The target is a Roadblock/LAMTOR2 domain-containing protein from Archaea: MVLSKVSTVVRKVASKVLDLEQTGLNEQYKMIKEASRNSKFELEVEELSQLIKLLREKHAVDSIVVAYNNGSLLISSNGSDLKEAITGTAMLSYIRSEIPKSESVFIKKSKGWYMLYPFSKKVYIVHAASNLHNVELKAIADDLESFLKKHSD

The starting binder is a 69-residue minibinder: MDDDDEVEIMIFLEDGSILVFPLDLDGEPDEDGYFYVIVKGEPVDPEEYREAFRRLRRRLREFLREWLQ

Modelled complex:
Amino acid sequence: MVLSKVSTVVRKVASKVLDLEQTGLNEQYKMIKEASRNSKFELEVEELSQLIKLLREKHAVDSIVVAYNNGSLLISSNGSDLKEAITGTAMLSYIRSEIPKSESVFIKKSKGWYMLYPFSKKVYIVHAASNLHNVELKAIADDLESFLKKHSD
Amino acid sequence: MDDDDEVEIMIFLEDGSILVFPLDLDGEPDEDGYFYVIVKGEPVDPEEYREAFRRLRRRLREFLREWLQ
Repeated sequence: MVLSKVSTVVRKVASKVLDLEQTGLNEQYKMIKEASRNSKFELEVEELSQLIKLLREKHAVDSIVVAYNNGSLLISSNGSDLKEAITGTAMLSYIRSEIPKSESVFIKKSKGWYMLYPFSKKVYIVHAASNLHNVELKAIADDLESFLKKHSD
Repeated sequence: MDDDDEVEIMIFLEDGSILVFPLDLDGEPDEDGYFYVIVKGEPVDPEEYREAFRRLRRRLREFLREWLQ
């Protein structure tokens, strides 16, 4: 076949050129896609971090921690609070295993309150000098969940 | 001299009731205690829930020692 001789040389050169173009275009596309995805992710994390700090100030609390039910930290207004995320969720899970109709748990210690609020498969843990009403805890959770829903694509 | 090891736990229930009990973080693991439930302001006799409440108190003390101490 004419394809076997001429096409071998042309295919070898074309394959070399196509490999360079395909590798270059694919690599450039991958780099642009990763850069766009990484930039959007960093912006969204920064916006969530700004939101939780604004909510901390708006509601006059000392800290807000959001954890998944398994104890993994989602975000903290004051930085990484792994002990609160792990121990707080484990304690809340135990309480709910003994008292299934538990809605929230408040712990008053000498100079402050820790308020544990399960919502939307997460636990919101708020530390403050004064206790909040459950309606206000729900308002904090609603604002954060609205942000998370909007950016969860 | 300081009461920093004493906490008060409030568990809010779906029906609007509140289970409230004090807890001494330095207390004995099986120490008896009291609690009350605010059901439109009426407490509940803790004797009916004595064993369950002792279990809860022991476990919560362990969690709170880990978390707050």

The site combines a target strand, Glu103 to Lys109, with a helix bearing Thr87, Met91, Tyr94 and Ile95. Residues numbered 83 and above are the target's; lower numbers are the binder's unless stated otherwise. The binder's first strand pairs with the target strand through backbone hydrogen bonds from Glu8, Met10 and Phe12, and Glu14 continues the pairing to Lys101. The binder's helix lays Leu56, Leu60, Phe63, Leu64 and Trp67 against the target helix and nearby strands.

All structures here are models, and every effect on binding is a computed estimate that has not been tested by experiment. Each step is compared with the parent, the best design up to that point.

In the first step, p.Val7Asp + p.Glu14Tyr + p.Trp67Asn is predicted to be damaging. Trp67 spans Glu84, Thr87, Gly88, Met91, Ile107, Tyr114, Leu116 and Ile125, whereas the small, polar Asn67 reaches only Thr87. The pose shifts, and Phe63 lets go of Thr87 and Tyr94. New hydrogen bonds, from Asp7 to the Ser110 backbone and from Tyr14 to Arg96, evidently do not compensate. Loss of the indole is the likeliest cause, although it is not tested alone.

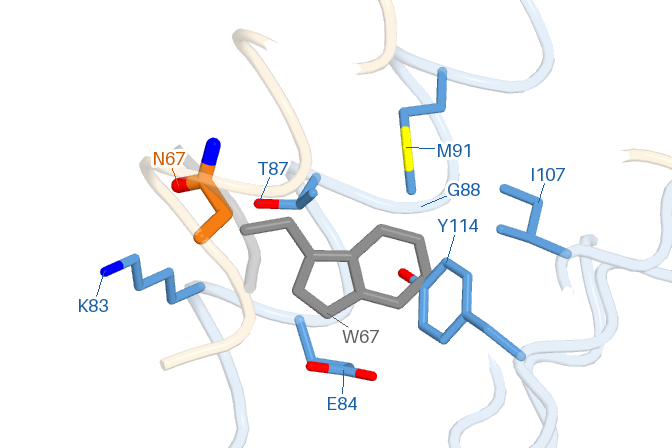
The p.Trp67Asn mutation beside target Thr87, Met91, Ile107 and Tyr114, with the old side chain gray, the new one orange and target residues blue. The close-ups each come from a single predicted structure, whose polar contacts are dashed; the text counts only contacts that most of the models share.

The single mutation p.Leu25Asp is disfavored by the calculation. Leu25, in a loop, only grazes Lys109, and Asp25 makes no lasting contact with the target. So small a change at the interface does not explain the result; the leucine may help to support the binder's own fold.

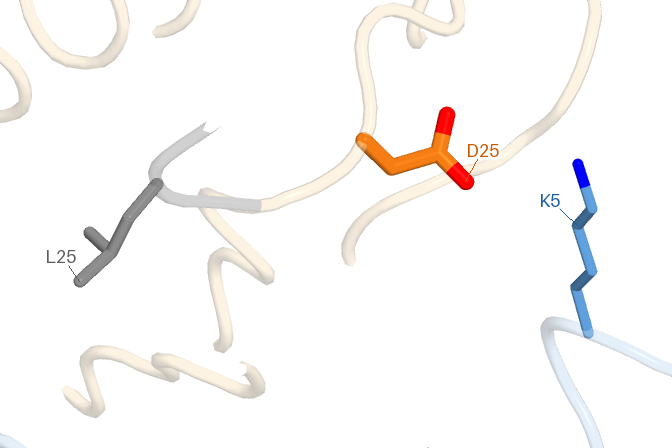
The p.Leu25Asp mutation and target Lys5, with the old binder laid onto the new pose.

For p.Ile11Arg + p.Leu56Pro + p.Leu60Glu, the predicted effect is strongly negative, and the complex can no longer be modeled with confidence. In the parent, Ile11 rests on Ile95 and Val105, Leu56 on Tyr94, and Leu60 on Met91 and Ile95. Charges are costly to bury on such a nonpolar surface, and proline interrupts a helix's hydrogen bonding, so any of the mutations could be responsible.

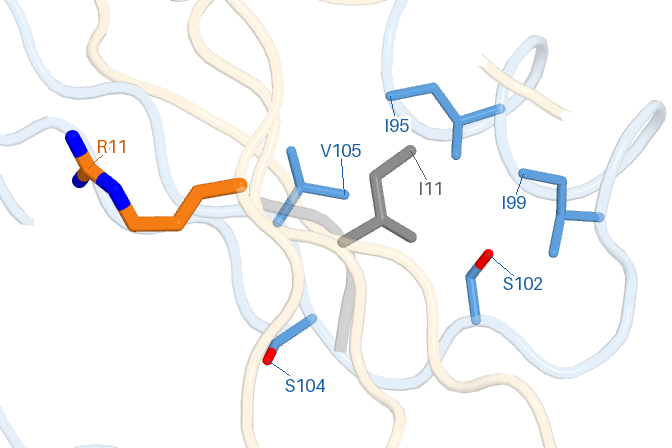
The p.Ile11Arg mutation near target Ile95, Ile99 and Val105, with the variant laid onto the earlier design's pose.

The variant p.Ile11Tyr + p.Leu25Met + p.Leu68Lys is expected to be a much weaker binder. Tyr11 keeps Ile95 and Val105 and adds Ile99, while Met25 stays clear of the target. Lys68 gives up the leucine's packing on Lys109 and Tyr114, and neighboring Trp67 loses Leu116. A positive charge beside Lys109 plausibly loosens this end of the helix, though the bulk of Tyr11 or the loss of Leu25 may also contribute.

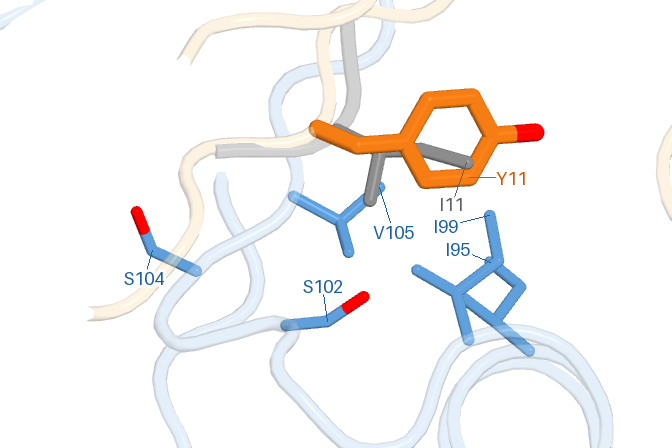
The p.Ile11Tyr mutation among target Ile95, Ile99 and Val105.

Next, p.Glu6Gln + p.Val7Ile + p.Glu14Asp is predicted to be tolerated, with no gain to carry forward. Gln6 remains at the fringe, and Ile7 leans on Lys109 as valine does. Asp14 retains the backbone hydrogen bond to Lys101 and also touches Glu103. These conservative exchanges appear to leave the strand pairing intact.

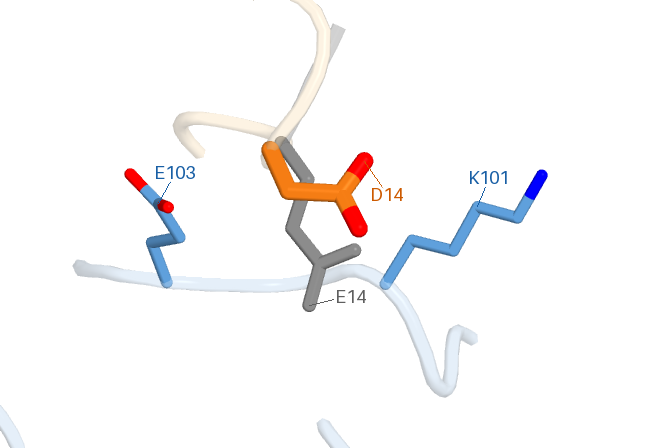
The p.Glu14Asp mutation beside target Lys101 and Glu103.

The calculation is indifferent to p.Ile11Met. Methionine keeps the contact with Ile95 and trades Val105 for Ile99. One nonpolar contact replaces another, which suggests that this spot accepts some variation in the shape of a hydrophobic side chain.

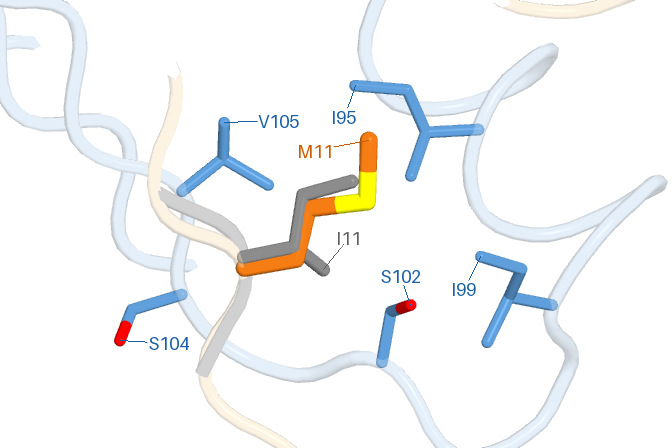
The p.Ile11Met mutation among target Ile95, Ile99 and Val105.

With p.Leu13Ser + p.Arg59Lys + p.Glu66Lys, the predicted effect is neutral. Ser13, like leucine, merely brushes the target around Ile99 to Glu103. Lys59 lies against Tyr94 as arginine does, both having a long aliphatic stem to offer the ring. Residue 66 has only glancing contact with Lys83 and Thr87, which may be why its charge can be reversed.

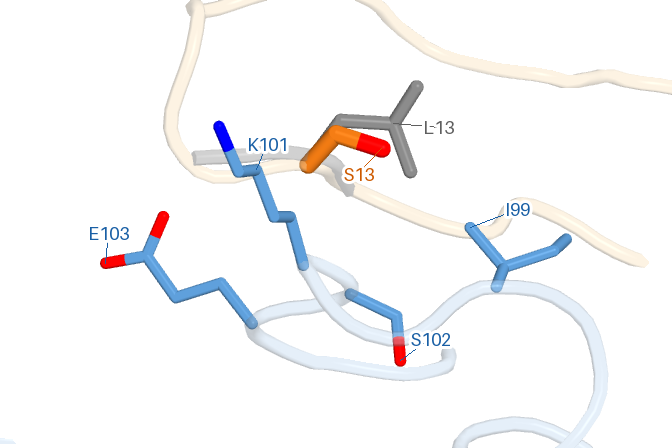
The p.Leu13Ser mutation near target Ile99, Lys101, Ser102 and Glu103.

The mutation p.Asp4Glu is predicted to be tolerated, without improving on the parent. The longer side chain loses the hydrogen bond to Ser110, while the backbone hydrogen bond to Lys109 persists. The Ser110 bond thus seems to be worth little, as is common for polar contacts at an interface's edge.

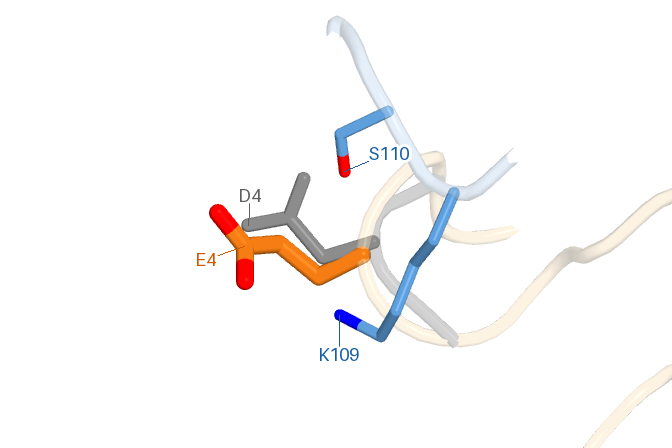
The p.Asp4Glu mutation beside target Lys109 and Ser110.

The variant p.Ile9Phe is expected to bind about as well as the parent. Ile9 scarcely reaches Val105 and Phe106, whereas the phenyl ring settles against Met91, Val105 and Ile107. There is evidently room for a larger residue, but the contacts do not reveal why the added packing brings no benefit.

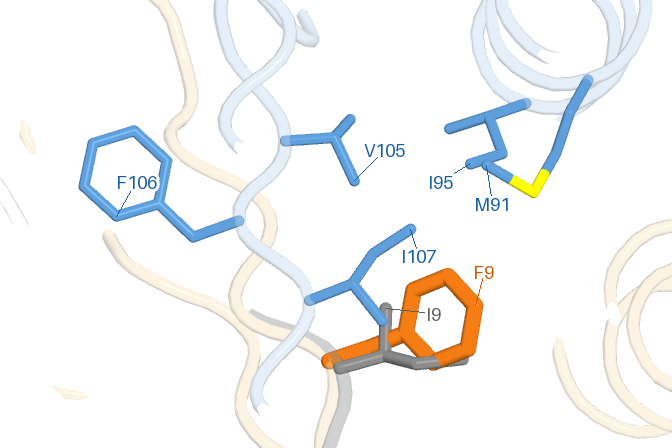
The p.Ile9Phe mutation among target Met91, Val105 and Ile107.

The mutation p.Arg54Lys is predicted to be advantageous, and this variant becomes the parent. Neither arginine nor lysine at this helix position makes a steady contact with the target, and the charge is unchanged. The interface offers no explanation; an indirect effect on the binder's helix is possible.

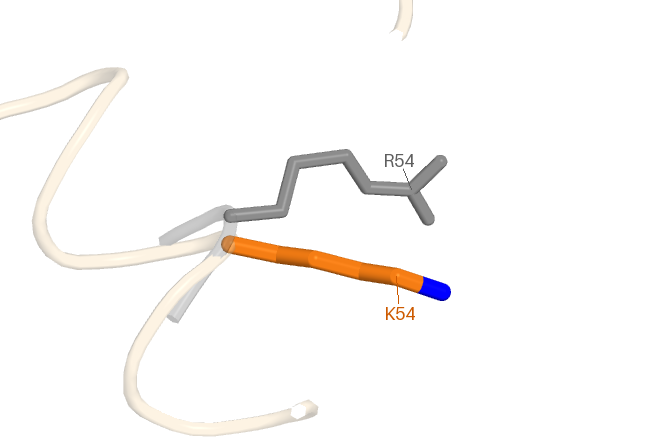
The p.Arg54Lys mutation, with the old binder laid onto the new pose and no target residue close enough to be drawn.

Against the new parent, p.Asp3Glu + p.Met10His + p.Arg59Lys is neither favored nor disfavored by the calculation. His10 keeps the backbone hydrogen bond to Phe106 and the packing on Trp113, and its ring also lies against Phe106. Glu3 just reaches Ser110, and Lys59 again rests on Tyr94. Histidine appears compatible with this aromatic patch, but the combination is not retained.

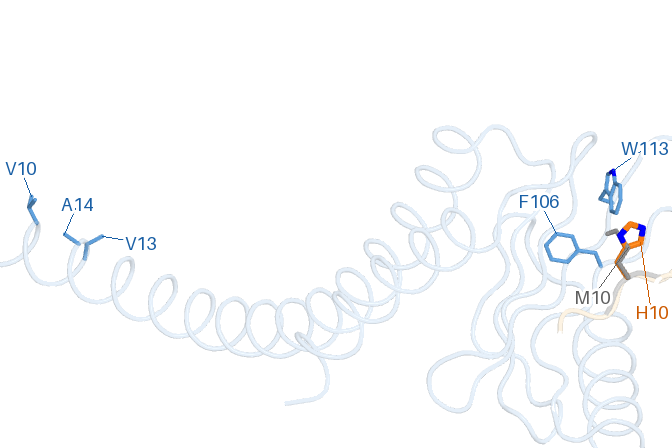
The p.Met10His mutation with target Phe106 and Trp113, as well as target Val10, Val13 and Ala14.

The predicted effect of p.Leu68Phe is neutral. Phenylalanine preserves the packing on Lys109 and Tyr114 and extends it to Ile107. Together with the contacts lost by Lys68 earlier, this suggests that nonpolar character matters more here than exact size.

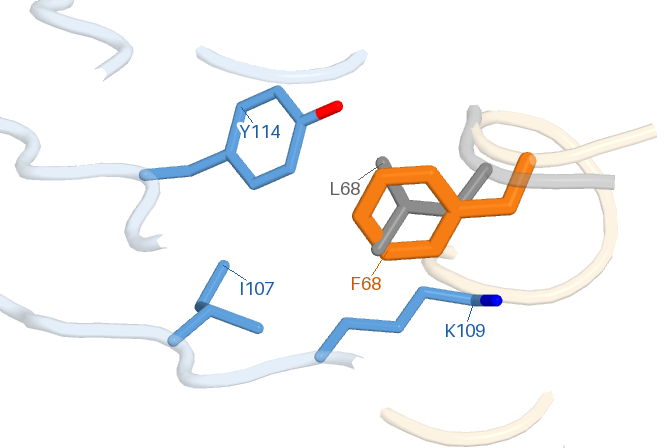
The p.Leu68Phe mutation among target Ile107, Lys109 and Tyr114.

Applied to the Lys54 parent, p.Asp4Glu is predicted to be tolerated, again without a gain. Asp4 hydrogen-bonds to Ser110 in this model, while Glu4 only skims Lys109 and Ser110. The bond therefore looks dispensable in both backgrounds.

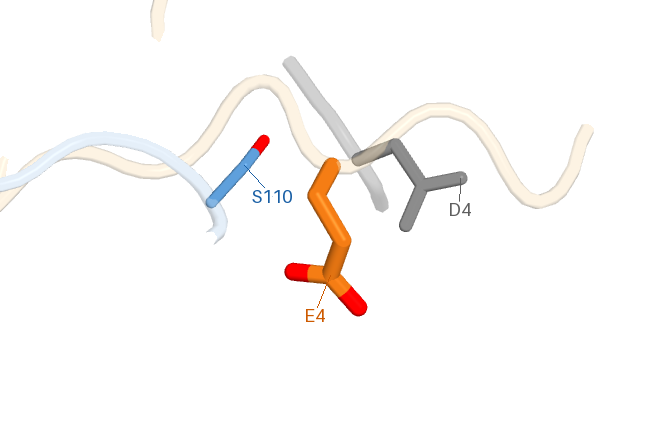
The p.Asp4Glu mutation beside target Ser110.

The variant p.Met10Thr + p.Glu14Arg + p.Leu60Tyr is expected to be a weaker binder. Thr10 maintains the backbone pairing but no longer reaches Trp113, and Arg14 brings its positive charge close to Arg96. Tyr60 hydrogen-bonds to the Met91 backbone and packs on Met91 and Tyr94, but leaves Ile95, while Phe63 loses Ala90 and Tyr94. The larger ring may disturb the fit between the helices, though each mutation has a plausible cost.

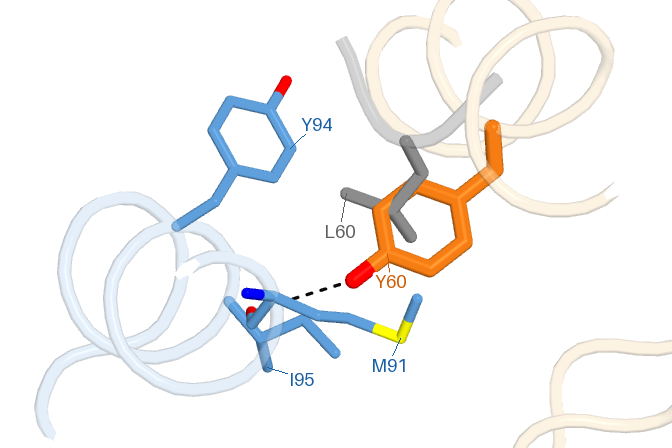
The p.Leu60Tyr mutation against target Met91, Tyr94 and Ile95.

The combination p.Val7Gln + p.Phe12Gln + p.Tyr36Ser is strongly disfavored by the calculation. Gln7 abandons the valine's packing on Ile107 and Lys109. Gln12 keeps the backbone pairing with Glu103 and Ser104, but exchanges packing on Ser104 and Phe106 for a hydrogen bond to Asn134. Backbone bonds probably need nonpolar contacts alongside them. Residue 36 has no steady target contact in either form, so any cost of removing its ring would presumably arise within the binder.

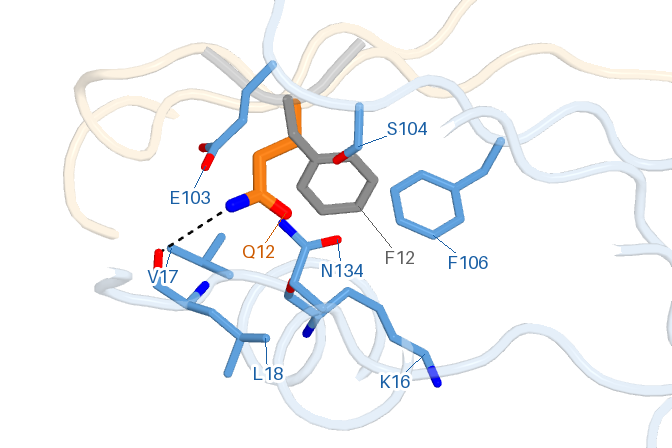
The p.Phe12Gln mutation near target Ser104, Phe106 and Asn134, with target Val17 and Leu18 also drawn.

The set p.Ile11Leu + p.Leu60Ala + p.Phe63Asp is predicted to be severely damaging. Leu11 still finds nonpolar partners in Ile95, Ile99 and Val105, but Ala60 is too short to reach Met91 and Ile95. Asp63 replaces the ring's broad contact over Thr87, Ala90, Met91 and Tyr94 with a hydrogen bond to Tyr94. The two helix mutations are the likelier culprits, since they strip the hydrophobic face that meets the target helix.

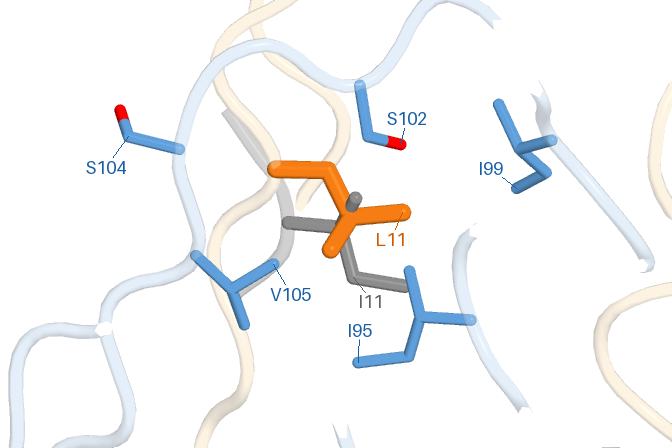
The p.Ile11Leu mutation among target Ile95, Ile99 and Val105.

For p.Asp4Glu + p.Met10His + p.Phe12Val, the predicted effect is positive, and all three mutations are retained. Glu4 makes a backbone hydrogen bond to Lys109 in place of the bond to Ser110. His10 packs on Phe106 as well as Trp113. Val12 loses the packing on Ser104, but keeps both the backbone pairing and the contact with Phe106. Valine suits a β-strand, and its smaller size may complement the histidine ring beside it. Glu4 and His10 have each appeared in neutral variants, which points to Val12 or to the combination, but no step isolates the cause.

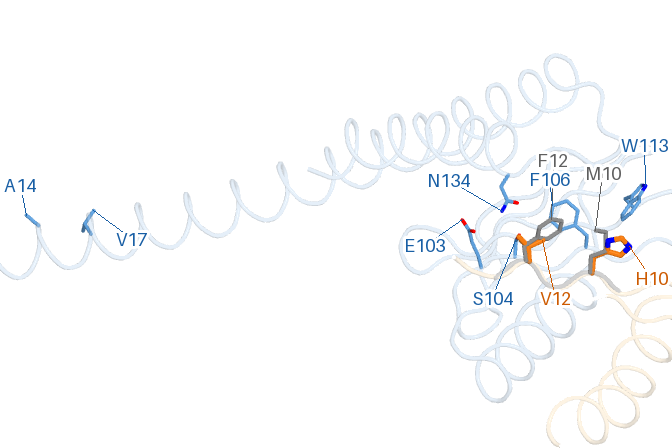
The p.Phe12Val and p.Met10His mutations beside target Ser104, Phe106 and Trp113.

The best design overall carries p.Asp4Glu + p.Met10His + p.Phe12Val + p.Arg54Lys. It has a confidently modeled interface and is expected to be a much stronger binder than the starting design. Its sequence is: MDDEDEVEIHIVLEDGSILVFPLDLDGEPDEDGYFYVIVKGEPVDPEEYREAFKRLRRRLREFLREWLQ

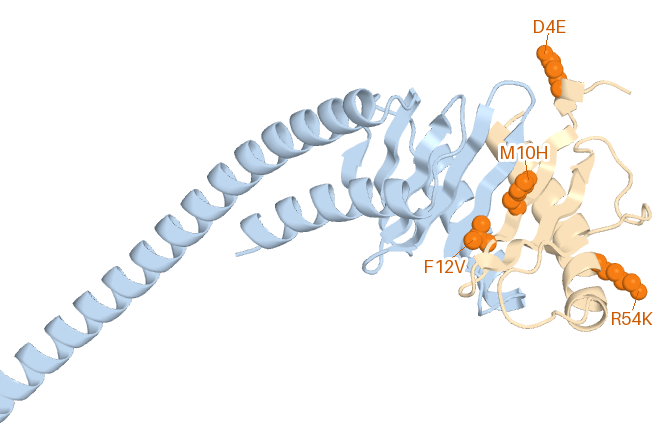
The whole final complex, with the target pale blue, the binder pale orange and the side chains that differ from the start as orange spheres.

The predictions favor a binder that pairs its backbone with the target from Lys101 to Lys108, through positions 8, 10, 12 and 14, and covers the adjoining nonpolar surface. On the strand, the favored arrangement has valine or isoleucine at 7 against Lys109, isoleucine or methionine at 11 against Ile95, and histidine at 10 with valine at 12 over Phe106, the histidine also reaching Trp113. On the helix, it has Leu56, Leu60, Phe63 and Leu64 along the Met91 and Tyr94 face, the large ring of Trp67 between Thr87 and Tyr114, and leucine or phenylalanine at 68. Arg55 adds a salt bridge to Glu98, and either arginine or lysine serves at 59. Lys54 and Leu25 are also preferred, for reasons the interface does not show.

The calculations argue against charged, polar or much smaller residues at the helix's hydrophobic positions, glutamine at 7 and 12, tyrosine at 11 or 60, and proline within the helix, although this evidence comes from combined mutations. Peripheral positions such as 3, 4, 6, 13 and 66 appear permissive. Wherever a variant gives up broad nonpolar packing and gains a hydrogen bond, predicted binding is weaker.